The binder covers a mostly helical surface near the C-terminal end of its target, a mobile element protein from Methanosarcinaceae. Charged side chains line one end of this surface and hydrophobic ones the other. The binder, a 94-residue miniprotein, lays two helices against it.

Target sequence: MDDSKEYQLYLEALDEENSAWKRRTAVKRLSEFKTEESLYYLNELIVDRYCIVPDWLKTIAREYYVCLCLEFL

Starting binder: QISSKFKKKLIKKLKKKLKKRFQKVMKFLDKMEKKIIKGYQDEDPPDPDDDDDDDDDDPPPSPVQKALEKLDKVKDAVLEQFIKILAKLKAIKQ

Computed backbone of the complex, before any changes:
């Protein structure tokens, strides 16, 4: 189990008890690590295997994912 | 050899154009979103809704909310297009 900052931010984004602002901020901060792990968790939000990520948050995750992919290419 | 060098130059050129296009599209969508929100704020006085009101399952969304939802769907579709293009570029780079 990975207790990285990226993982904790990913969990903050998934937590529906958190405010929309806090969840959005968690996704933004996740993307700011600019690591392979941050790209992995952004992709996990987009894929949404368990159908628990609201559409508005997936859109935010997609935007940061594209930004990060453009830097890594 | 020659094709590999040409391929690398082509990918770099396409990446630059893609980044430029992405930035323009996202800026345009952000401007449209702000225009929709500003129109809504100009109609109503600024009153923060911190009552934790959850009666959003009653009537359908307002025209402003429908406009924002439609814009969000467009934004999502654009982002999916960019993700698809980036995946193709990654496959070509290999």

All structures and binding outcomes here are computational estimates, and none has been measured. Each design edits the parent sequence, the best binder so far, and is compared with it.

## Design 1

Problem: Leu86, in the binder's second helix, packs against the target's Val66, Cys69 and Leu70. Is editing leucine 86 to valine expected to increase affinity?

Solution: No, little change is expected, and the parent stays. Val86 loses Val66 but keeps Cys69 and Leu70, which apparently suffices.

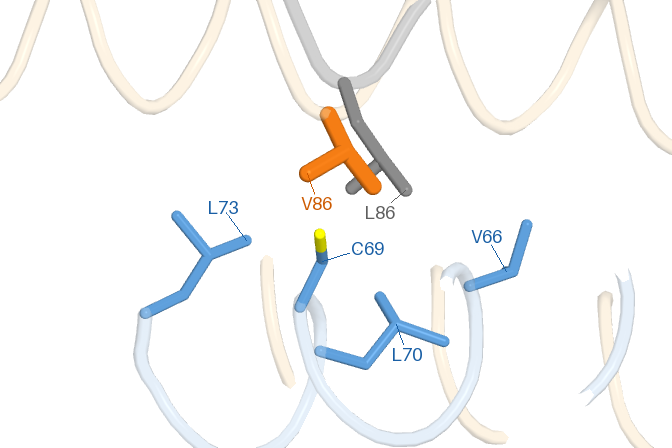
Leucine 86 to valine beside target Val66, Cys69 and Leu70, with the old side chain gray, the new one orange and target residues blue. These views use one predicted model apiece and draw its polar contacts as dashes; some don't hold up in repeat predictions, and the text doesn't count them.

## Design 2

Problem: In the second helix, Lys75 touches target Thr59 and forms a salt bridge with Glu63, while Leu79 rests on target Arg62 and Glu63. What happens to binding with lysine 75 to arginine and leucine 79 to arginine?

Solution: Predicted binding drops sharply, and no reliable pose emerges. Arg79 would bring positive charge close to target Arg62, a plausible cost, but either edit could be responsible.

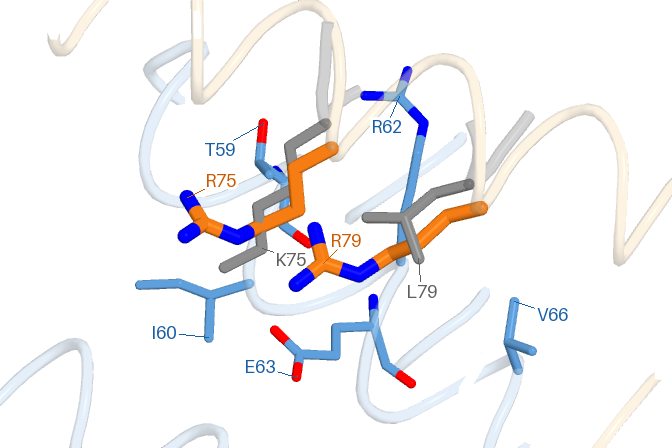
Lysine 75 to arginine and leucine 79 to arginine, overlaid on the parent's pose near target Thr59, Arg62 and Glu63.

## Design 3

Problem: Binder Asp72 grazes target Asp55, Trp56 and Thr59, and Leu79 lies on Arg62 and Glu63. Briefly: aspartate 72 to leucine plus leucine 79 to arginine, and binding?

Solution: The pair greatly impairs predicted binding and leaves the pose uncertain. Arg79 is shared with the previous design, making it the leading suspect, though it has not been tested alone.

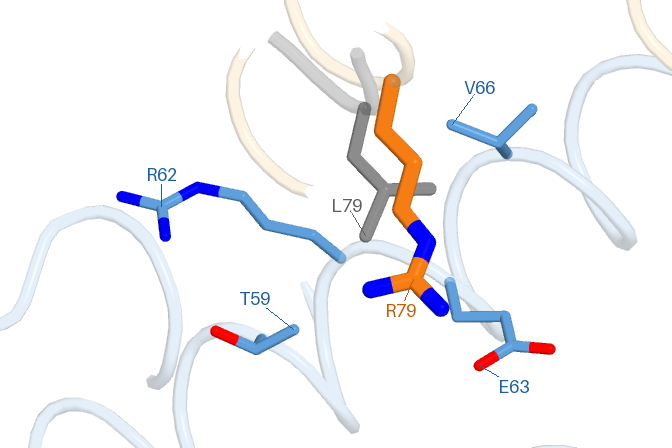
Leucine 79 to arginine, overlaid on the parent's pose near target Arg62, Glu63 and Val66.

## Design 4

Problem: Asp76, in the second helix, hydrogen-bonds to target Thr59 and forms a salt bridge with Arg62. Is aspartate 76 to phenylalanine expected to increase affinity?

Solution: No, a decrease is expected, and the binder cannot be placed with confidence. A phenyl ring can make neither polar interaction, which probably explains the loss.

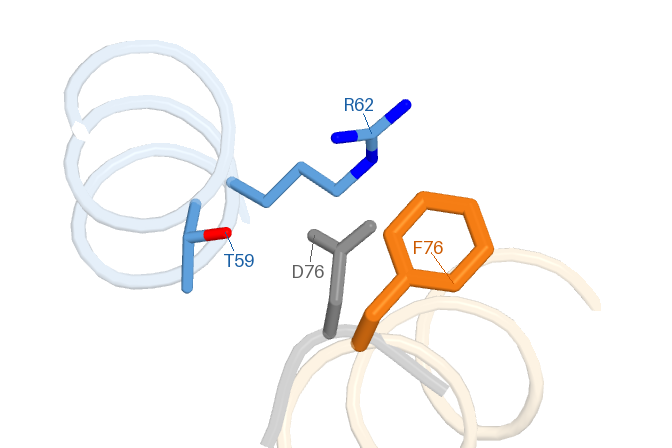
Aspartate 76 to phenylalanine beside target Thr59 and Arg62.

## Design 5

Problem: Binder Asp76 engages target Thr59 and Arg62, and Ile83, two turns along, packs against Arg62, Tyr65 and Val66. What happens with aspartate 76 to asparagine and isoleucine 83 to alanine?

Solution: Modelled binding falls steeply, with no dependable pose. One edit removes a charge and the other most of a hydrophobic side chain, and this design cannot separate their effects.

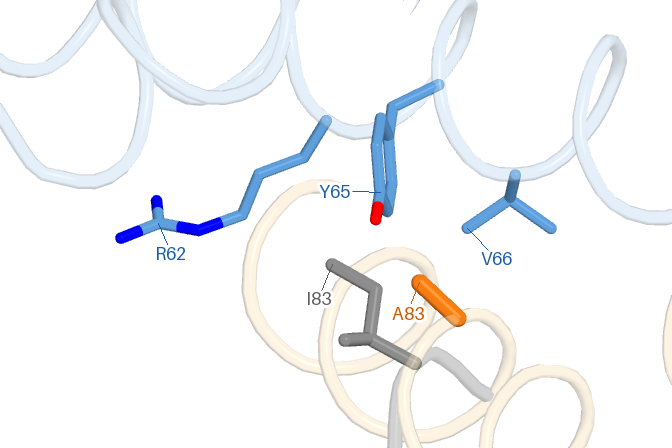
Isoleucine 83 to alanine, overlaid on the parent's pose near target Arg62, Tyr65 and Val66.

## Design 6

Problem: Binder Leu86 sits against target Val66, Cys69 and Leu70. Briefly: leucine 86 to tryptophan, and binding?

Solution: Predicted binding is much weaker, and the pose is unresolved. Since leucine and valine both fit, the site probably lacks room for an indole ring.

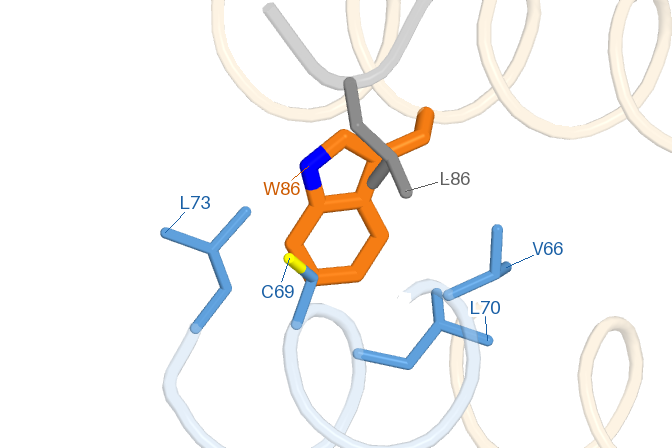
Leucine 86 to tryptophan among target Val66, Cys69, Leu70 and Leu73.

## Design 7

Problem: Binder Asp76 and Glu80 both form salt bridges with target Arg62. Asp76 also bonds to Thr59, and Glu80 packs along Arg62. Are aspartate 76 to asparagine and glutamate 80 to aspartate expected to increase affinity?

Solution: No, affinity is expected to stay about level, so the parent stays. Asn76 hydrogen-bonds to Thr59 and packs on it, while Asp80 keeps a salt bridge with Arg62. One acidic partner for that arginine seems enough here, which points toward Ala83 as the larger cost in design 5.

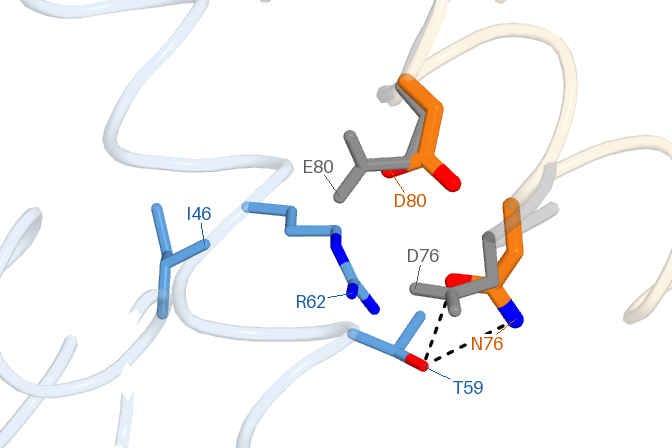
Aspartate 76 to asparagine and glutamate 80 to aspartate near target Thr59 and Arg62.

## Design 8

Problem: Binder Asp72 only brushes target Asp55, Trp56 and Thr59, and Ala87, in the same helix, has no lasting target contact. What happens with aspartate 72 to valine and alanine 87 to asparagine?

Solution: Predicted binding increases, and both edits enter the parent sequence. Val72 makes no steady contact, but Asn87 hydrogen-bonds to target Tyr65, and binder Lys90 now packs on target Leu73. The new bond is an attractive explanation, although removing an acid near target Asp55 might also help.

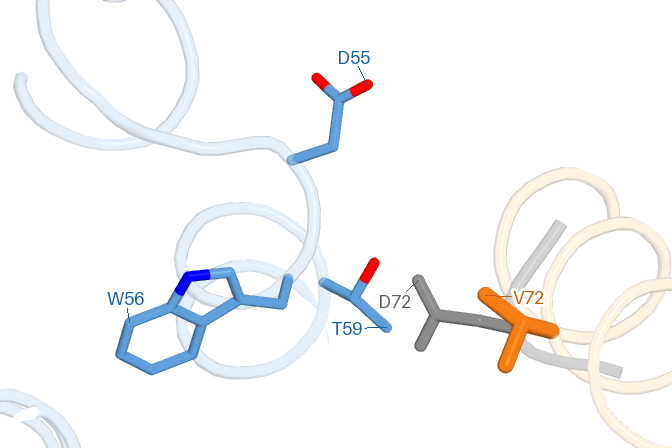
Aspartate 72 to valine near target Asp55, Trp56 and Thr59.

## Design 9

Problem: Binder Leu79 lies against target Arg62 and Glu63. Briefly: leucine 79 to aspartate, and binding?

Solution: The edit severely impairs predicted binding, and no trustworthy pose is found. Both target residues are charged, but leucine probably rests on their hydrocarbon stems. Aspartate offers little such packing and may repel Glu63.

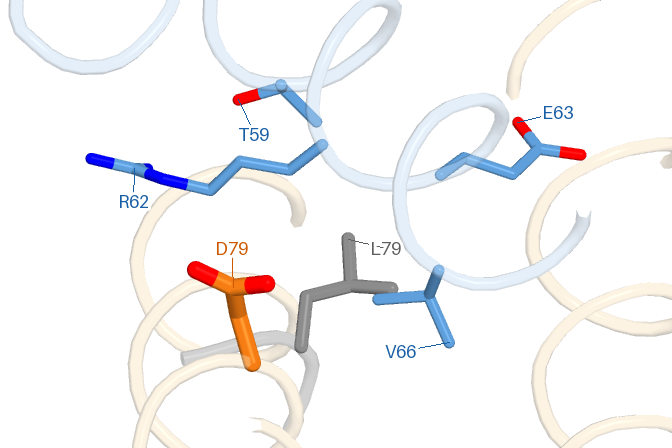
Leucine 79 to aspartate near target Arg62, Glu63 and Val66.

## Design 10

Problem: In the binder's first helix, Lys15 packs on target Leu73 and hydrogen-bonds to its backbone, while Phe22 covers Val66, Cys67 and Leu70. Are lysine 15 to leucine and phenylalanine 22 to leucine expected to increase affinity?

Solution: No, a large decrease is expected, with the binder's placement uncertain. Leucine lacks both the lysine's bonding amine and the ring's broad face, and either loss could matter.

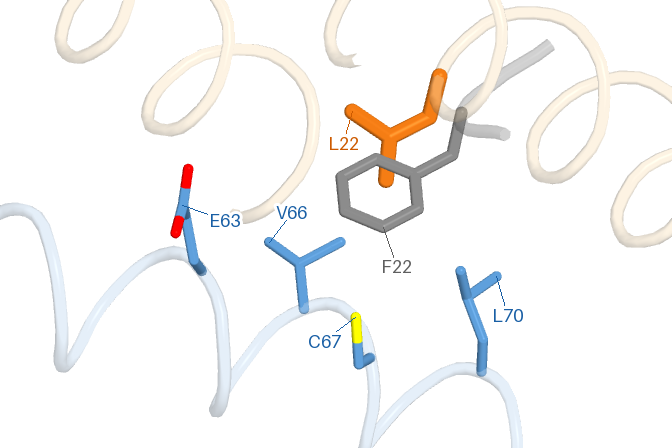
Phenylalanine 22 to leucine near target Val66, Cys67 and Leu70.

## Design 11

Problem: Binder Lys75 touches target Thr59 and pairs with Glu63, and Ile83 contacts Arg62, Tyr65 and Val66. What happens with lysine 75 to alanine and isoleucine 83 to valine?

Solution: Computed binding decreases greatly, without a convincing pose. Alanine cannot form the salt bridge and valine has less reach, so both may contribute.

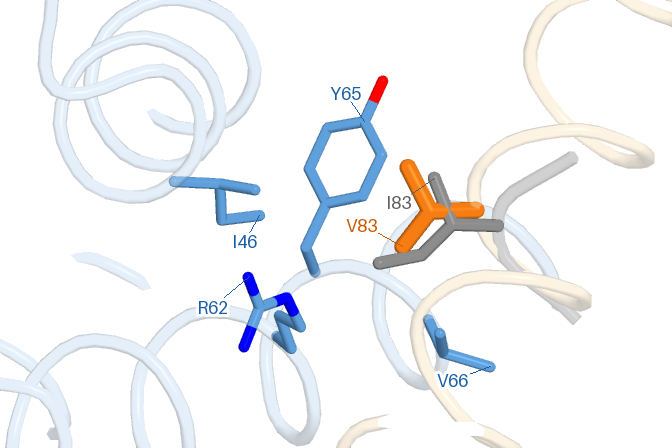
Isoleucine 83 to valine near target Arg62, Tyr65 and Val66.

## Design 12

Problem: Near the binder's C-terminus, Leu89 has no steady target contact and Lys93 just grazes target Leu73. Briefly: leucine 89 to phenylalanine plus lysine 93 to glutamate, and binding?

Solution: The pair impairs predicted binding. Neither new residue holds a target contact, and Leu73 loses both its backbone bond to binder Lys15 and its packing with Lys90. Leu73 ends the target chain, so Glu93 might repel its terminal carboxylate, or Phe89 might disturb the local packing.

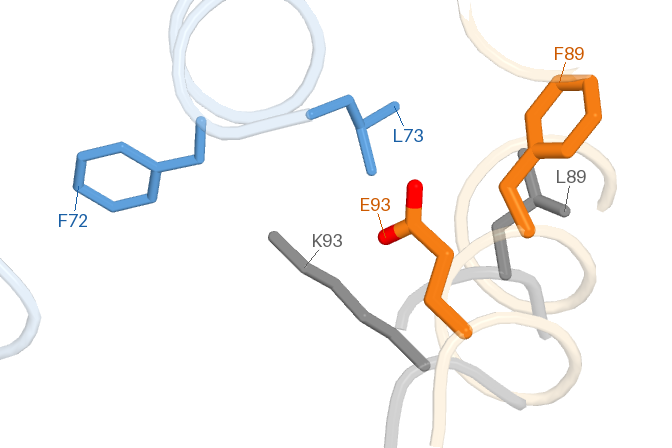
Leucine 89 to phenylalanine and lysine 93 to glutamate near target Phe72 and Leu73.

## Design 13

Problem: Binder Ile83 spans target Arg62, Tyr65 and Val66. Is isoleucine 83 to valine, on its own, expected to increase affinity?

Solution: No, a decrease is expected. Val83 retains only Tyr65, and a new bond from binder Lys15 to the backbone of target Glu71 evidently does not compensate. Isoleucine's extra carbon seems to fill useful space. The steeper fall in design 11 suggests that Ala75 adds a cost of its own.

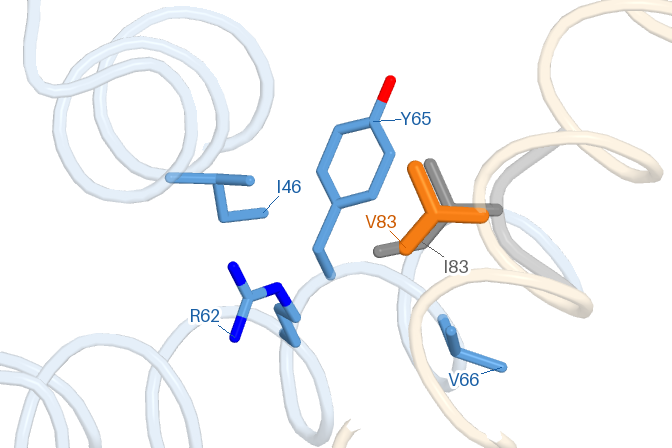
Isoleucine 83 to valine beside target Ile46, Arg62, Tyr65 and Val66.

## Design 14

Problem: Binder Asp76 packs on and hydrogen-bonds to target Thr59, and pairs with Arg62. What happens with aspartate 76 to leucine?

Solution: Predicted binding drops heavily, leaving no well-defined pose. With phenylalanine also unfavorable and asparagine tolerated alongside Asp80, this position appears to need a small hydrogen-bonding side chain.

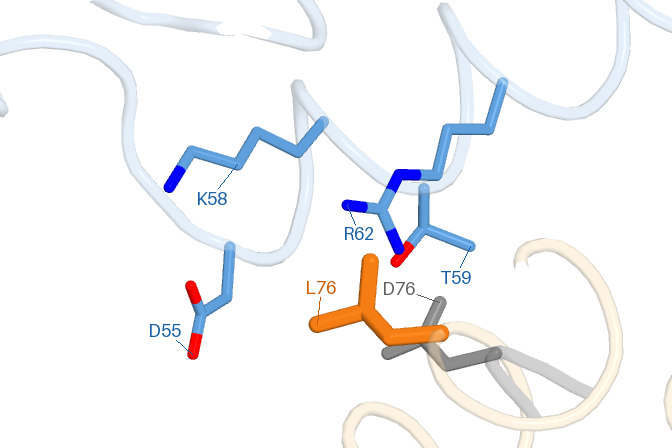
Aspartate 76 to leucine near target Lys58, Thr59 and Arg62.

## Design 15

Problem: Binder Glu80 packs along target Arg62 and forms a salt bridge with it, while Phe82 rests on Val66. Briefly: glutamate 80 to alanine plus phenylalanine 82 to arginine, and binding?

Solution: Modelled binding is far weaker, and the arrangement of the chains is doubtful. The pair removes a salt bridge and puts charge beside a hydrophobic patch, and either could account for the result.

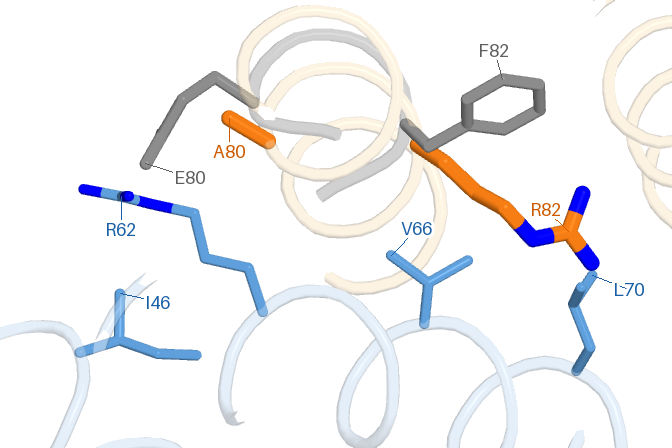
Glutamate 80 to alanine and phenylalanine 82 to arginine, overlaid on the parent's pose near target Arg62, Val66 and Leu70.

## Design 16

Problem: Lys90, late in the second helix, packs against target Leu73. Is lysine 90 to methionine expected to increase affinity?

Solution: Yes, a large increase is expected, and Met90 joins the parent sequence. It packs on both Phe72 and Leu73 of the target. Binder Lys93 also gains packing on Leu73 and a hydrogen bond to the Phe72 backbone. Methionine has much of lysine's reach without its charge, which probably suits this hydrophobic corner.

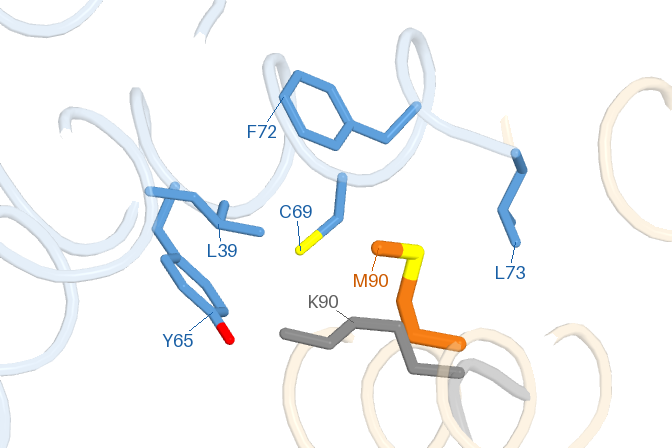
Lysine 90 to methionine near target Tyr65, Cys69, Phe72 and Leu73.

## Design 17

Problem: Asp30 and Lys34, in the first helix, have no lasting target contacts. What happens with aspartate 30 to alanine and lysine 34 to asparagine?

Solution: Predicted binding stays roughly put, and neither edit is kept. The replacements do not engage the target either, as suits positions outside the interface.

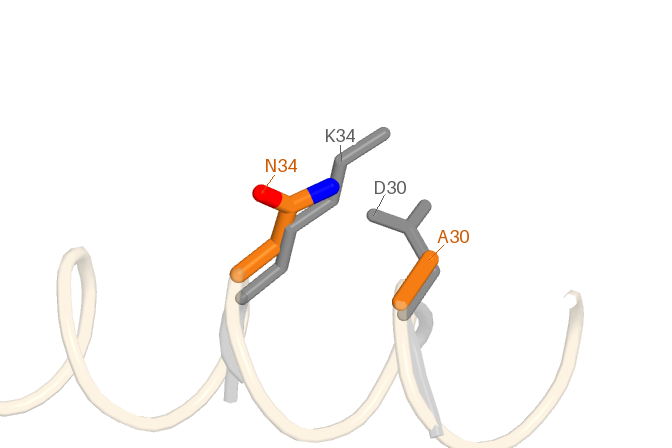
Aspartate 30 to alanine and lysine 34 to asparagine, with no target residue close enough to draw.

## Design 18

Problem: Binder Leu79 packs against target Arg62 and Glu63. Briefly: leucine 79 to methionine, and binding?

Solution: Little effect is predicted, so the parent stands. Met79 keeps Arg62 and trades Glu63 for Val66. Set beside the aspartate and arginine designs, this suggests that hydrophobic character matters more here than exact shape.

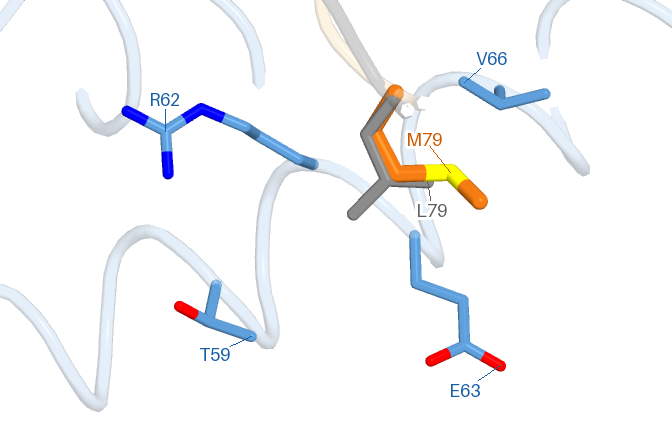
Leucine 79 to methionine near target Arg62, Glu63 and Val66.

## What the target wants

The best binder is design 16, which carries aspartate 72 to valine, alanine 87 to asparagine and lysine 90 to methionine. It is predicted to bind far better than the start, with a confidently modelled interface.

Final binder: QISSKFKKKLIKKLKKKLKKRFQKVMKFLDKMEKKIIKGYQDEDPPDPDDDDDDDDDDPPPSPVQKALEKLVKVKDAVLEQFIKILNKLMAIKQ

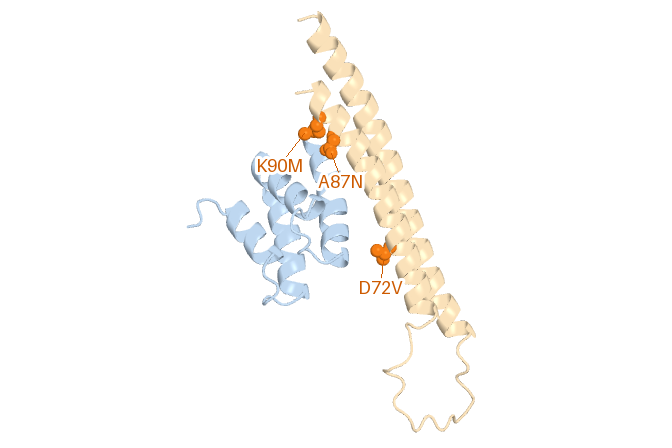
The whole final complex, with the target pale blue, the binder pale orange and side chains that differ from the start as orange spheres.

At the target's charged end, the predictions favor binder Lys75 opposite Glu63, aspartate or possibly asparagine at 76 beside Thr59, and an acid at 80 facing Arg62. Through the middle they favor hydrophobic packing: leucine or methionine at 79, isoleucine at 83, and leucine or valine at 86. Binder Phe22 and Phe82 both cover target Val66 and seem worth keeping, though neither is edited alone.

Toward the target's C-terminus, the clearest predicted gain comes from Met90 against Phe72 and Leu73. Binder Lys15 and Lys93 bond to the target backbone there, and Asn87 bonds to nearby Tyr65.

The predictions argue against hydrophobic residues at binder position 76, charge at 79, smaller side chains at 83 and a bulky ring at 86.